The target is a SnoaL-like domain-containing protein.

Target sequence: MTMIEEIAASQELKQLVDTYANESDKNNQDYYVNIFTEDCRVRVYFNGELGMDLKNVHDLIAAYKGFGAAKAAFHMNGQQTVAFEDETHATGTCYALAHLVNEKDGADMLTTHAVRYEDRYVRTAAGWRIAAREQYFMFSDTHALGK

Starting minibinder: SGVVSVFLAGIKDPKEKEKAAEVLKEMYRAVKEKFPDAEITLSHVYMNGRFLLMLTIEGVSEEEMKEIMKILEKIMEENPEVAKFARFVALRDN

Folding the sequences together gives this model.
Amino acid sequence: MTMIEEIAASQELKQLVDTYANESDKNNQDYYVNIFTEDCRVRVYFNGELGMDLKNVHDLIAAYKGFGAAKAAFHMNGQQTVAFEDETHATGTCYALAHLVNEKDGADMLTTHAVRYEDRYVRTAAGWRIAAREQYFMFSDTHALGK
Amino acid sequence: SGVVSVFLAGIKDPKEKEKAAEVLKEMYRAVKEKFPDAEITLSHVYMNGRFLLMLTIEGVSEEEMKEIMKILEKIMEENPEVAKFARFVALRDN
Repeated sequence: MTMIEEIAASQELKQLVDTYANESDKNNQDYYVNIFTEDCRVRVYFNGELGMDLKNVHDLIAAYKGFGAAKAAFHMNGQQTVAFEDETHATGTCYALAHLVNEKDGADMLTTHAVRYEDRYVRTAAGWRIAAREQYFMFSDTHALGK
Repeated sequence: SGVVSVFLAGIKDPKEKEKAAEVLKEMYRAVKEKFPDAEITLSHVYMNGRFLLMLTIEGVSEEEMKEIMKILEKIMEENPEVAKFARFVALRDN
């Protein structure tokens, strides 16, 4: 790839992962068909242990809808690093903070998740997509909102 | 080949979660008995005050998927108290 092509693709890949965060905050999991490949593989780890192993985008949508809508959701993506294998294949690491508010016994509870994504990207005719993702919930903290 | 998944989602009550888990284990046994080469994964997550339980079956032909769907639907019909949580996903291609 030329330097200009890598810069353009890197910007598209940042847009891709940021769009995932934006649509997640909207509870728009049906949009994931535009972010992931049909046959994507998503593995989700909690404290280093595999908790979910989702074998396609439709399973991913169903699982994430199954968590239910948070009362409030805020995903903020941080640094992303990308390595290109060729013109249509790349890997990346992306960090995120997720803040979710849910009600429990009449009180709003804030959960903060520290998240790392280890991604594999492929360029399709429709643009770049996530073909594989390892999502690590590195640690979490839950307490009453405002306390 | 294809993938068949059952999701039991949005469960807040631990007693209902235990019943849902029993139903997925029954599905696991019934499918594994008829299709011993199928790869079957059971998992569960508690997050946002809700349980999500999953059973995923892969490594099966389209004909096997049809039989598997009938088995899963029959077990769900026999357990209507769990059916309100159920979502089925089938993806057939390669």

Every structure and binding outcome here is a computed prediction, not a measurement.

## Mutant 1

Problem: What happens to affinity when R50G is introduced into the binder?

Solution: Predicted affinity falls sharply. R50, on strand 3, hydrogen-bonds to the backbone of target F67 and rests against target G68. Glycine has no side chain to do either, and no reliable complex emerges, suggesting that R50 is an anchor. The starting design remains the baseline.

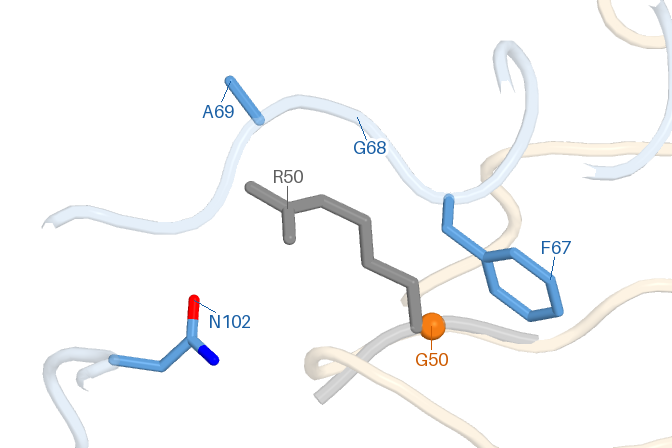
R50G beside target F67, G68, A69 and N102, with the old side chain gray, the new one orange and target residues blue. Dashes in these pictures mark polar contacts in a single prediction; only those that persist from model to model count as bonds in the text.

## Mutant 2

Problem: Is N48S+M54W+E58R likely to harm binding?

Solution: Yes, it is predicted to be very harmful, and the baseline stands. Loop residue N48 only grazes the target, while on strand 3, M54 meets target M52 and E58 forms a salt bridge with target K55. Arginine may repel that lysine and tryptophan may be too bulky, but the mutant cannot be placed reliably, and no single mutation can be blamed.

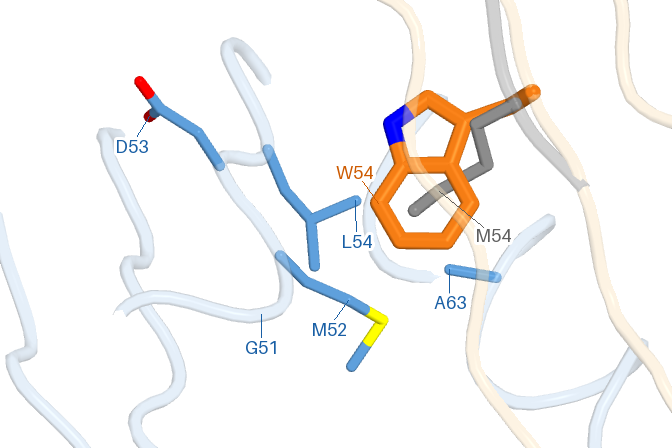
M54W, overlaid on the baseline pose, near target M52, D53 and L54.

## Mutant 3

Problem: Is F7K+M47Q+T56H likely to strengthen binding?

Solution: No, it is predicted to weaken binding greatly and is dropped. F7 on strand 1 lies against target D59, A62 and A63; M47 on strand 2 nestles among target F46, F67, H113 and F137; T56 on strand 3 touches target K55. The mutant's pose is uncertain, plausibly because two hydrophobic contact residues turn polar.

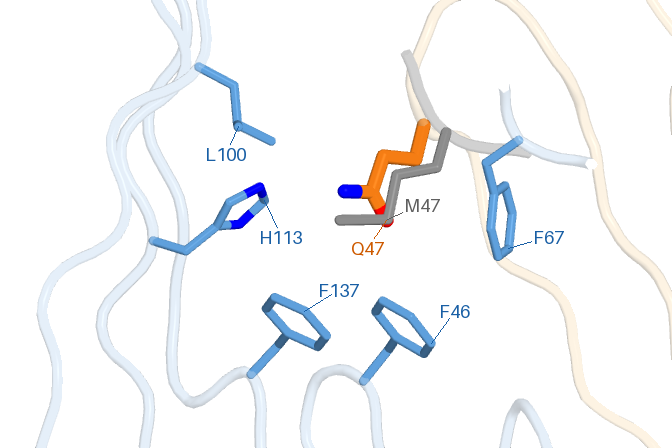
M47Q among target F46, F67, H113 and F137.

## Mutant 4

Problem: Choose one label for A9S+N48Y: beneficial, detrimental, or neutral.

Solution: Strongly detrimental, in the prediction, so neither is kept. Both sit in loops, A9 against target G66 and N48 brushing target F67, G68, L100 and N102. The larger replacements may crowd these sites, though there is no dependable pose to confirm it.

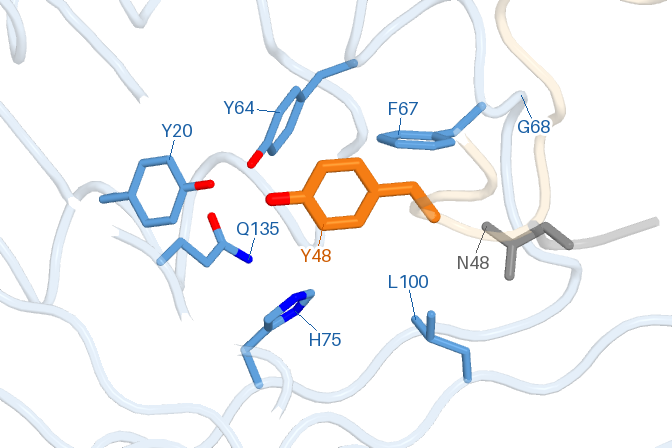
N48Y, overlaid on the baseline pose, near target Y20, Y64, F67 and L100.

## Mutant 5

Problem: Answer with up, down, or flat: how does A9G affect binding?

Solution: Predicted binding goes far up. Glycine only skims target G66, where alanine pressed against it, yet contacts appear elsewhere: F7 reaches target L54, V45 meets target G51, and N48 hydrogen-bonds to target H113. Removing the methyl group may let the binder settle closer. A9G joins the baseline.

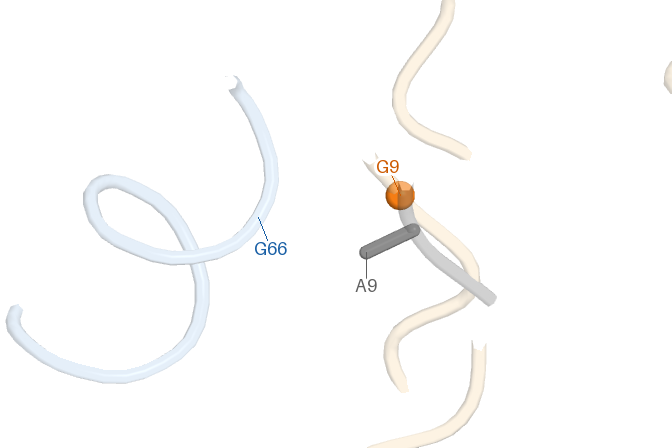
A9G beside target G66.

## Mutant 6

Problem: Which direction does binding move with S5K+T56I?

Solution: Steeply downward, as modelled, and the pair is discarded. S5 on strand 1 hydrogen-bonds to target D59, and T56 touches target K55. Lysine could in principle pair with the aspartate, but no credible complex forms. Its length may be at fault, or isoleucine's added bulk.

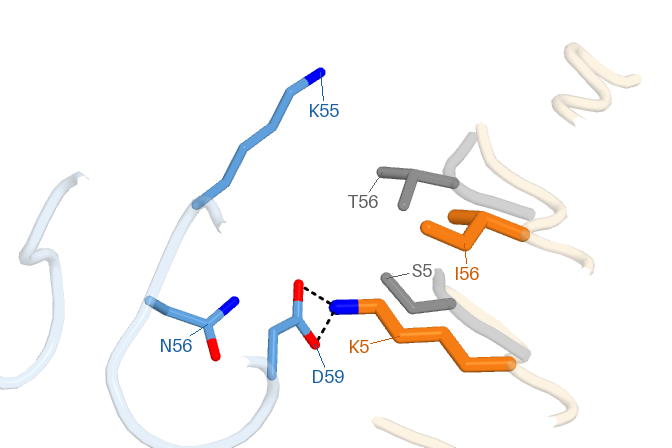
S5K+T56I with target K55, N56 and D59.

## Mutant 7

Problem: What happens to affinity with S5Q?

Solution: Computed affinity drops heavily, and S5 stays. Glutamine can donate hydrogen bonds too, yet the binder no longer docks convincingly. The spot beside target D59 appears to need a short side chain like serine's.

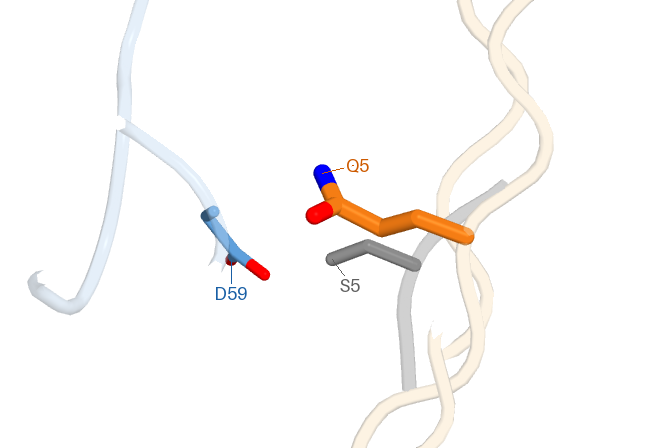
S5Q beside target D59.

## Mutant 8

Problem: Is G9S likely to harm binding?

Solution: Yes, the predicted harm is large, and G9 stays. Serine presses on target G66 as alanine did. F7 loses target L54, N48 loses its hydrogen bond to target H113, and binder R87 stops packing against target K65 while their positive charges sit close. Even a small side chain here seems to displace the binder.

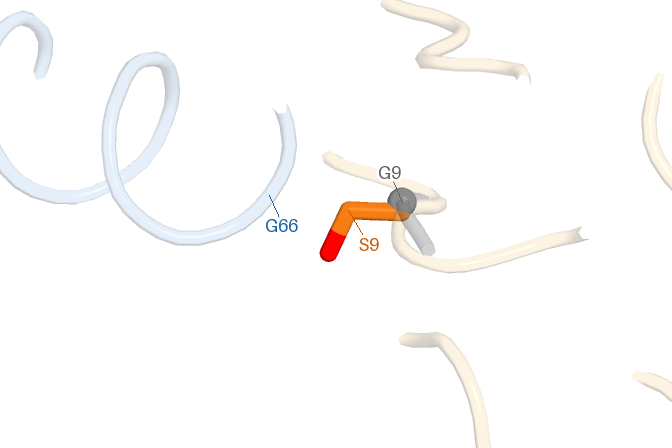
G9S beside target G66.

## Mutant 9

Problem: Is T56S+L91Y likely to strengthen binding?

Solution: Yes, a large gain is predicted. On strand 4, L91 touches only target N56, whereas tyrosine spreads across target E38, D39, N56 and H58. Serine keeps threonine's contact with target K55. A broad ring with a hydroxyl plausibly suits the polar patch, although the two mutations are not separated. Both enter the baseline.

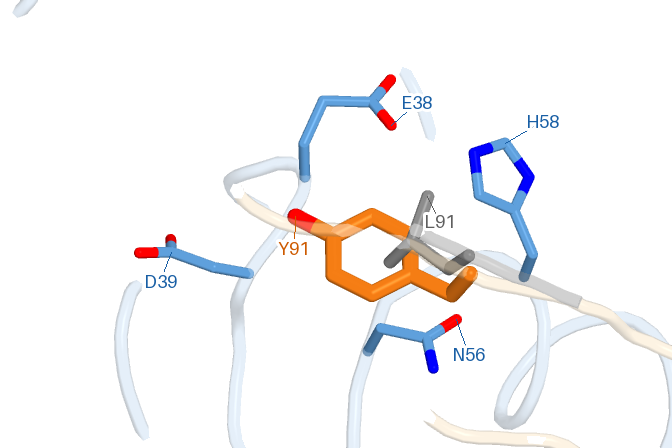
L91Y with target E38, D39, N56 and H58.

## Mutant 10

Problem: Is M76A beneficial, detrimental, or neutral?

Solution: About neutral, by prediction. Neither methionine nor alanine at this helix 2 position keeps a lasting contact with the target, which probably explains the indifference. The baseline retains M76.

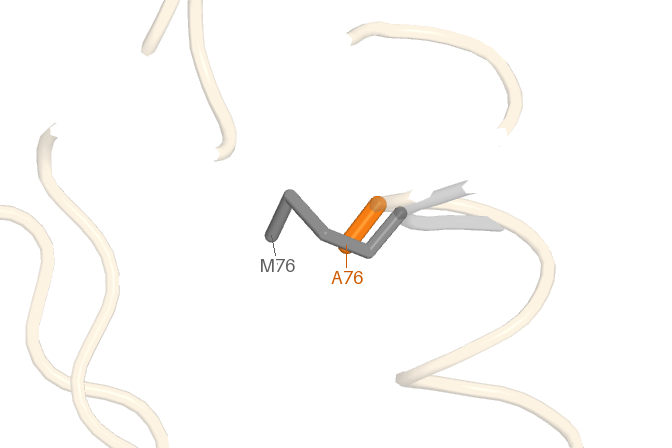
M76A, with no target residue near enough to draw.

## Mutant 11

Problem: Up, down, or flat: how does E58Q+Y91R affect binding?

Solution: Modelled binding goes far down, so the baseline holds. Q58 still touches target K55 but loses the salt bridge. R91 gains one with target E38 while giving up target D39, and R50 loses a hydrogen bond to the backbone of target A69. The new charge pair apparently cannot repay these losses.

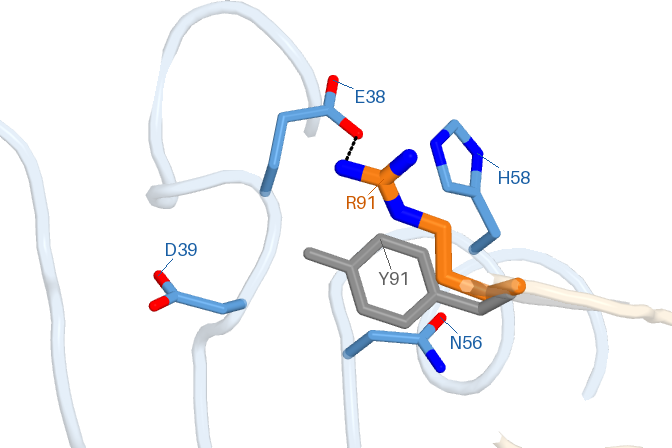
Y91R with target E38, D39, N56 and H58.

## Mutant 12

Problem: Which direction does binding move with K12E+R50E?

Solution: Far downward, in the prediction, and neither is retained. Loop residue K12 has no persistent target contact, but R50 hydrogen-bonds to target N102 and the backbone of target F67 and A69. Glutamate cannot replace arginine as a donor, making R50E the likelier reason that no trustworthy pose is found.

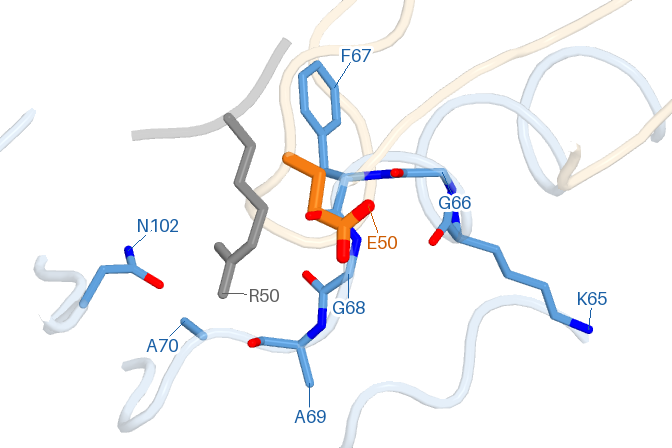
R50E, overlaid on the baseline pose, near target F67, G68, A69 and N102.

## Mutant 13

Problem: What happens to affinity with R50K+Y91I?

Solution: Predicted affinity falls, leaving the baseline unchanged. K50 preserves arginine's hydrogen bonds but no longer lies against target F67. I91 keeps target N56 and H58 but misses target E38 and D39. Either loss of packing could account for the decline.

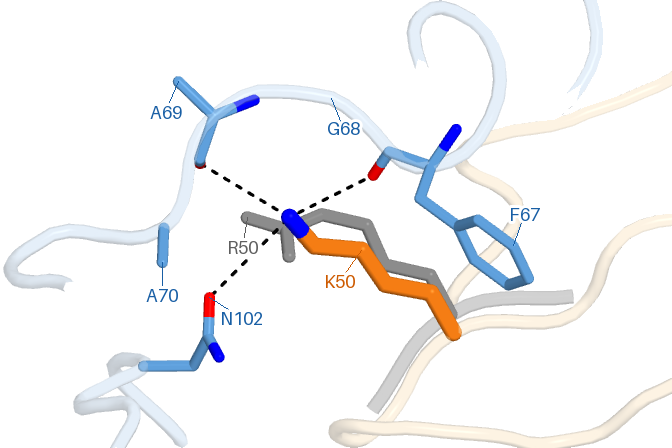
R50K with target F67, A69 and N102.

## Mutant 14

Problem: Is F7Y+M47G+E58K likely to harm binding?

Solution: Yes, severe harm is expected, and all three are set aside. F7Y adds a hydroxyl where the ring fits against target L54, D59, A62 and A63. M47G removes the side chain lodged among the target's aromatic rings, and E58K puts a positive charge by target K55. Any could contribute, and the mutant's placement is unresolved.

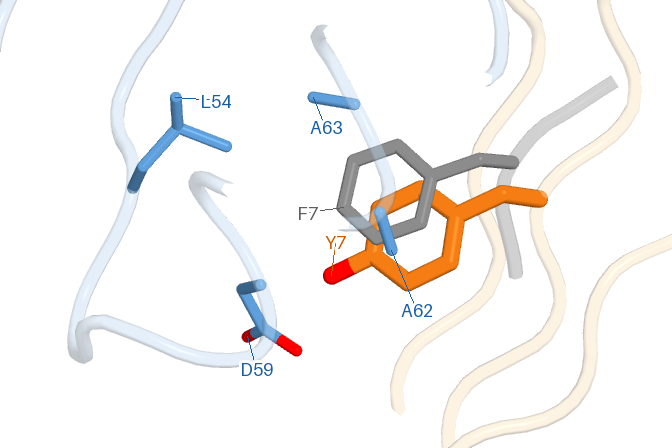
F7Y with target L54, D59, A62 and A63.

## Mutant 15

Problem: Is T41D+G49F+M54Q likely to strengthen binding?

Solution: Yes, binding is predicted to improve. On strand 2, T41 only grazes target K55, whereas aspartate forms a salt bridge with it, despite the nearby negative charge of target D53. In the loop, F49 meets target K104, M109 and T142, where glycine had no stable contact. Q54 trades packing against target M52 for a hydrogen bond to the backbone of target D53.

Elsewhere, N48 adds a backbone hydrogen bond to target N102 and contact with target T111, and E58 pairs with target R41, while R50 loses its bonds to the backbone of target F67 and A69. The credit cannot be divided, and all three mutations join the baseline.

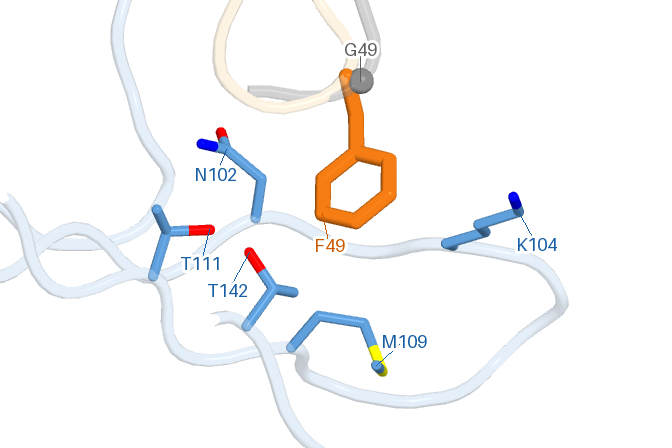
G49F with target K104, M109 and T142.

## Mutant 16

Problem: Choose one label for Q54M+Y91L: beneficial, detrimental, or neutral.

Solution: Detrimental, as computed, so the baseline stays. M54 regains target M52 but loses the bond to target D53. L91 touches target E38 and N56 but not target D39 or H58, and D41 stops packing against target K55. At least one of Q54 and Y91 seems to matter.

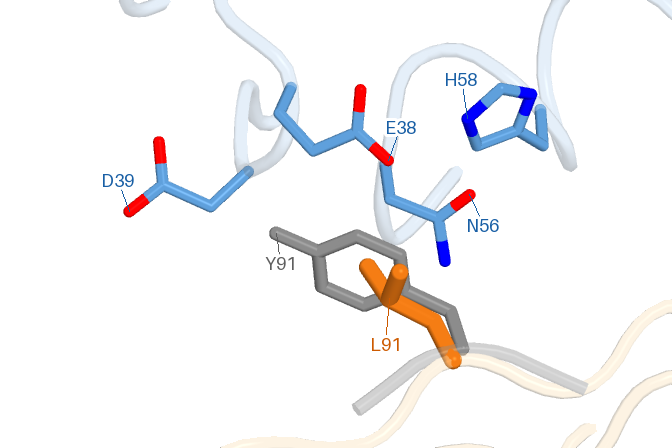
Y91L with target E38, D39, N56 and H58.

## The resulting design

Mutant 15 is the best overall, carrying A9G+T41D+G49F+M54Q+T56S+L91Y. It is predicted to bind far better than the start, with a confidently modelled interface.

Final sequence: SGVVSVFLGGIKDPKEKEKAAEVLKEMYRAVKEKFPDAEIDLSHVYMNFRFLLQLSIEGVSEEEMKEIMKILEKIMEENPEVAKFARFVAYRDN

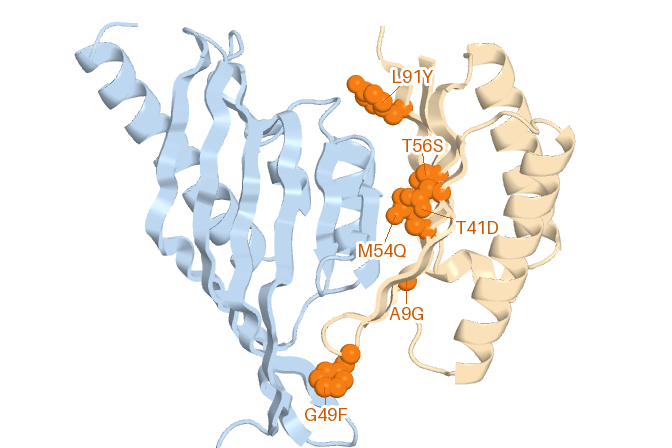
The final complex, with the target pale blue, the binder pale orange and side chains that differ from the start as orange spheres.

The predictions favor hydrophobic binder residues at the center: F7 against target L54, A62 and A63, and V45 and M47 against target F46 and F67. Single mutations give the firmest lessons: glycine at 9 beside target G66, a short serine at 5 for target D59, and arginine at 50 to reach the backbone around target F67 and G68.

Combined mutations support acidic binder residues at 41 and 58 around target K55, serine at 56, glutamine at 54, phenylalanine at 49 and tyrosine at 91, with N48 retained for target H113. The predictions discourage enlarging binder positions 5 or 9 and removing the side chain at 50. Less certainly, they also argue against positive charge at 58, polar replacements at 7 or 47, and losing the ring at 91.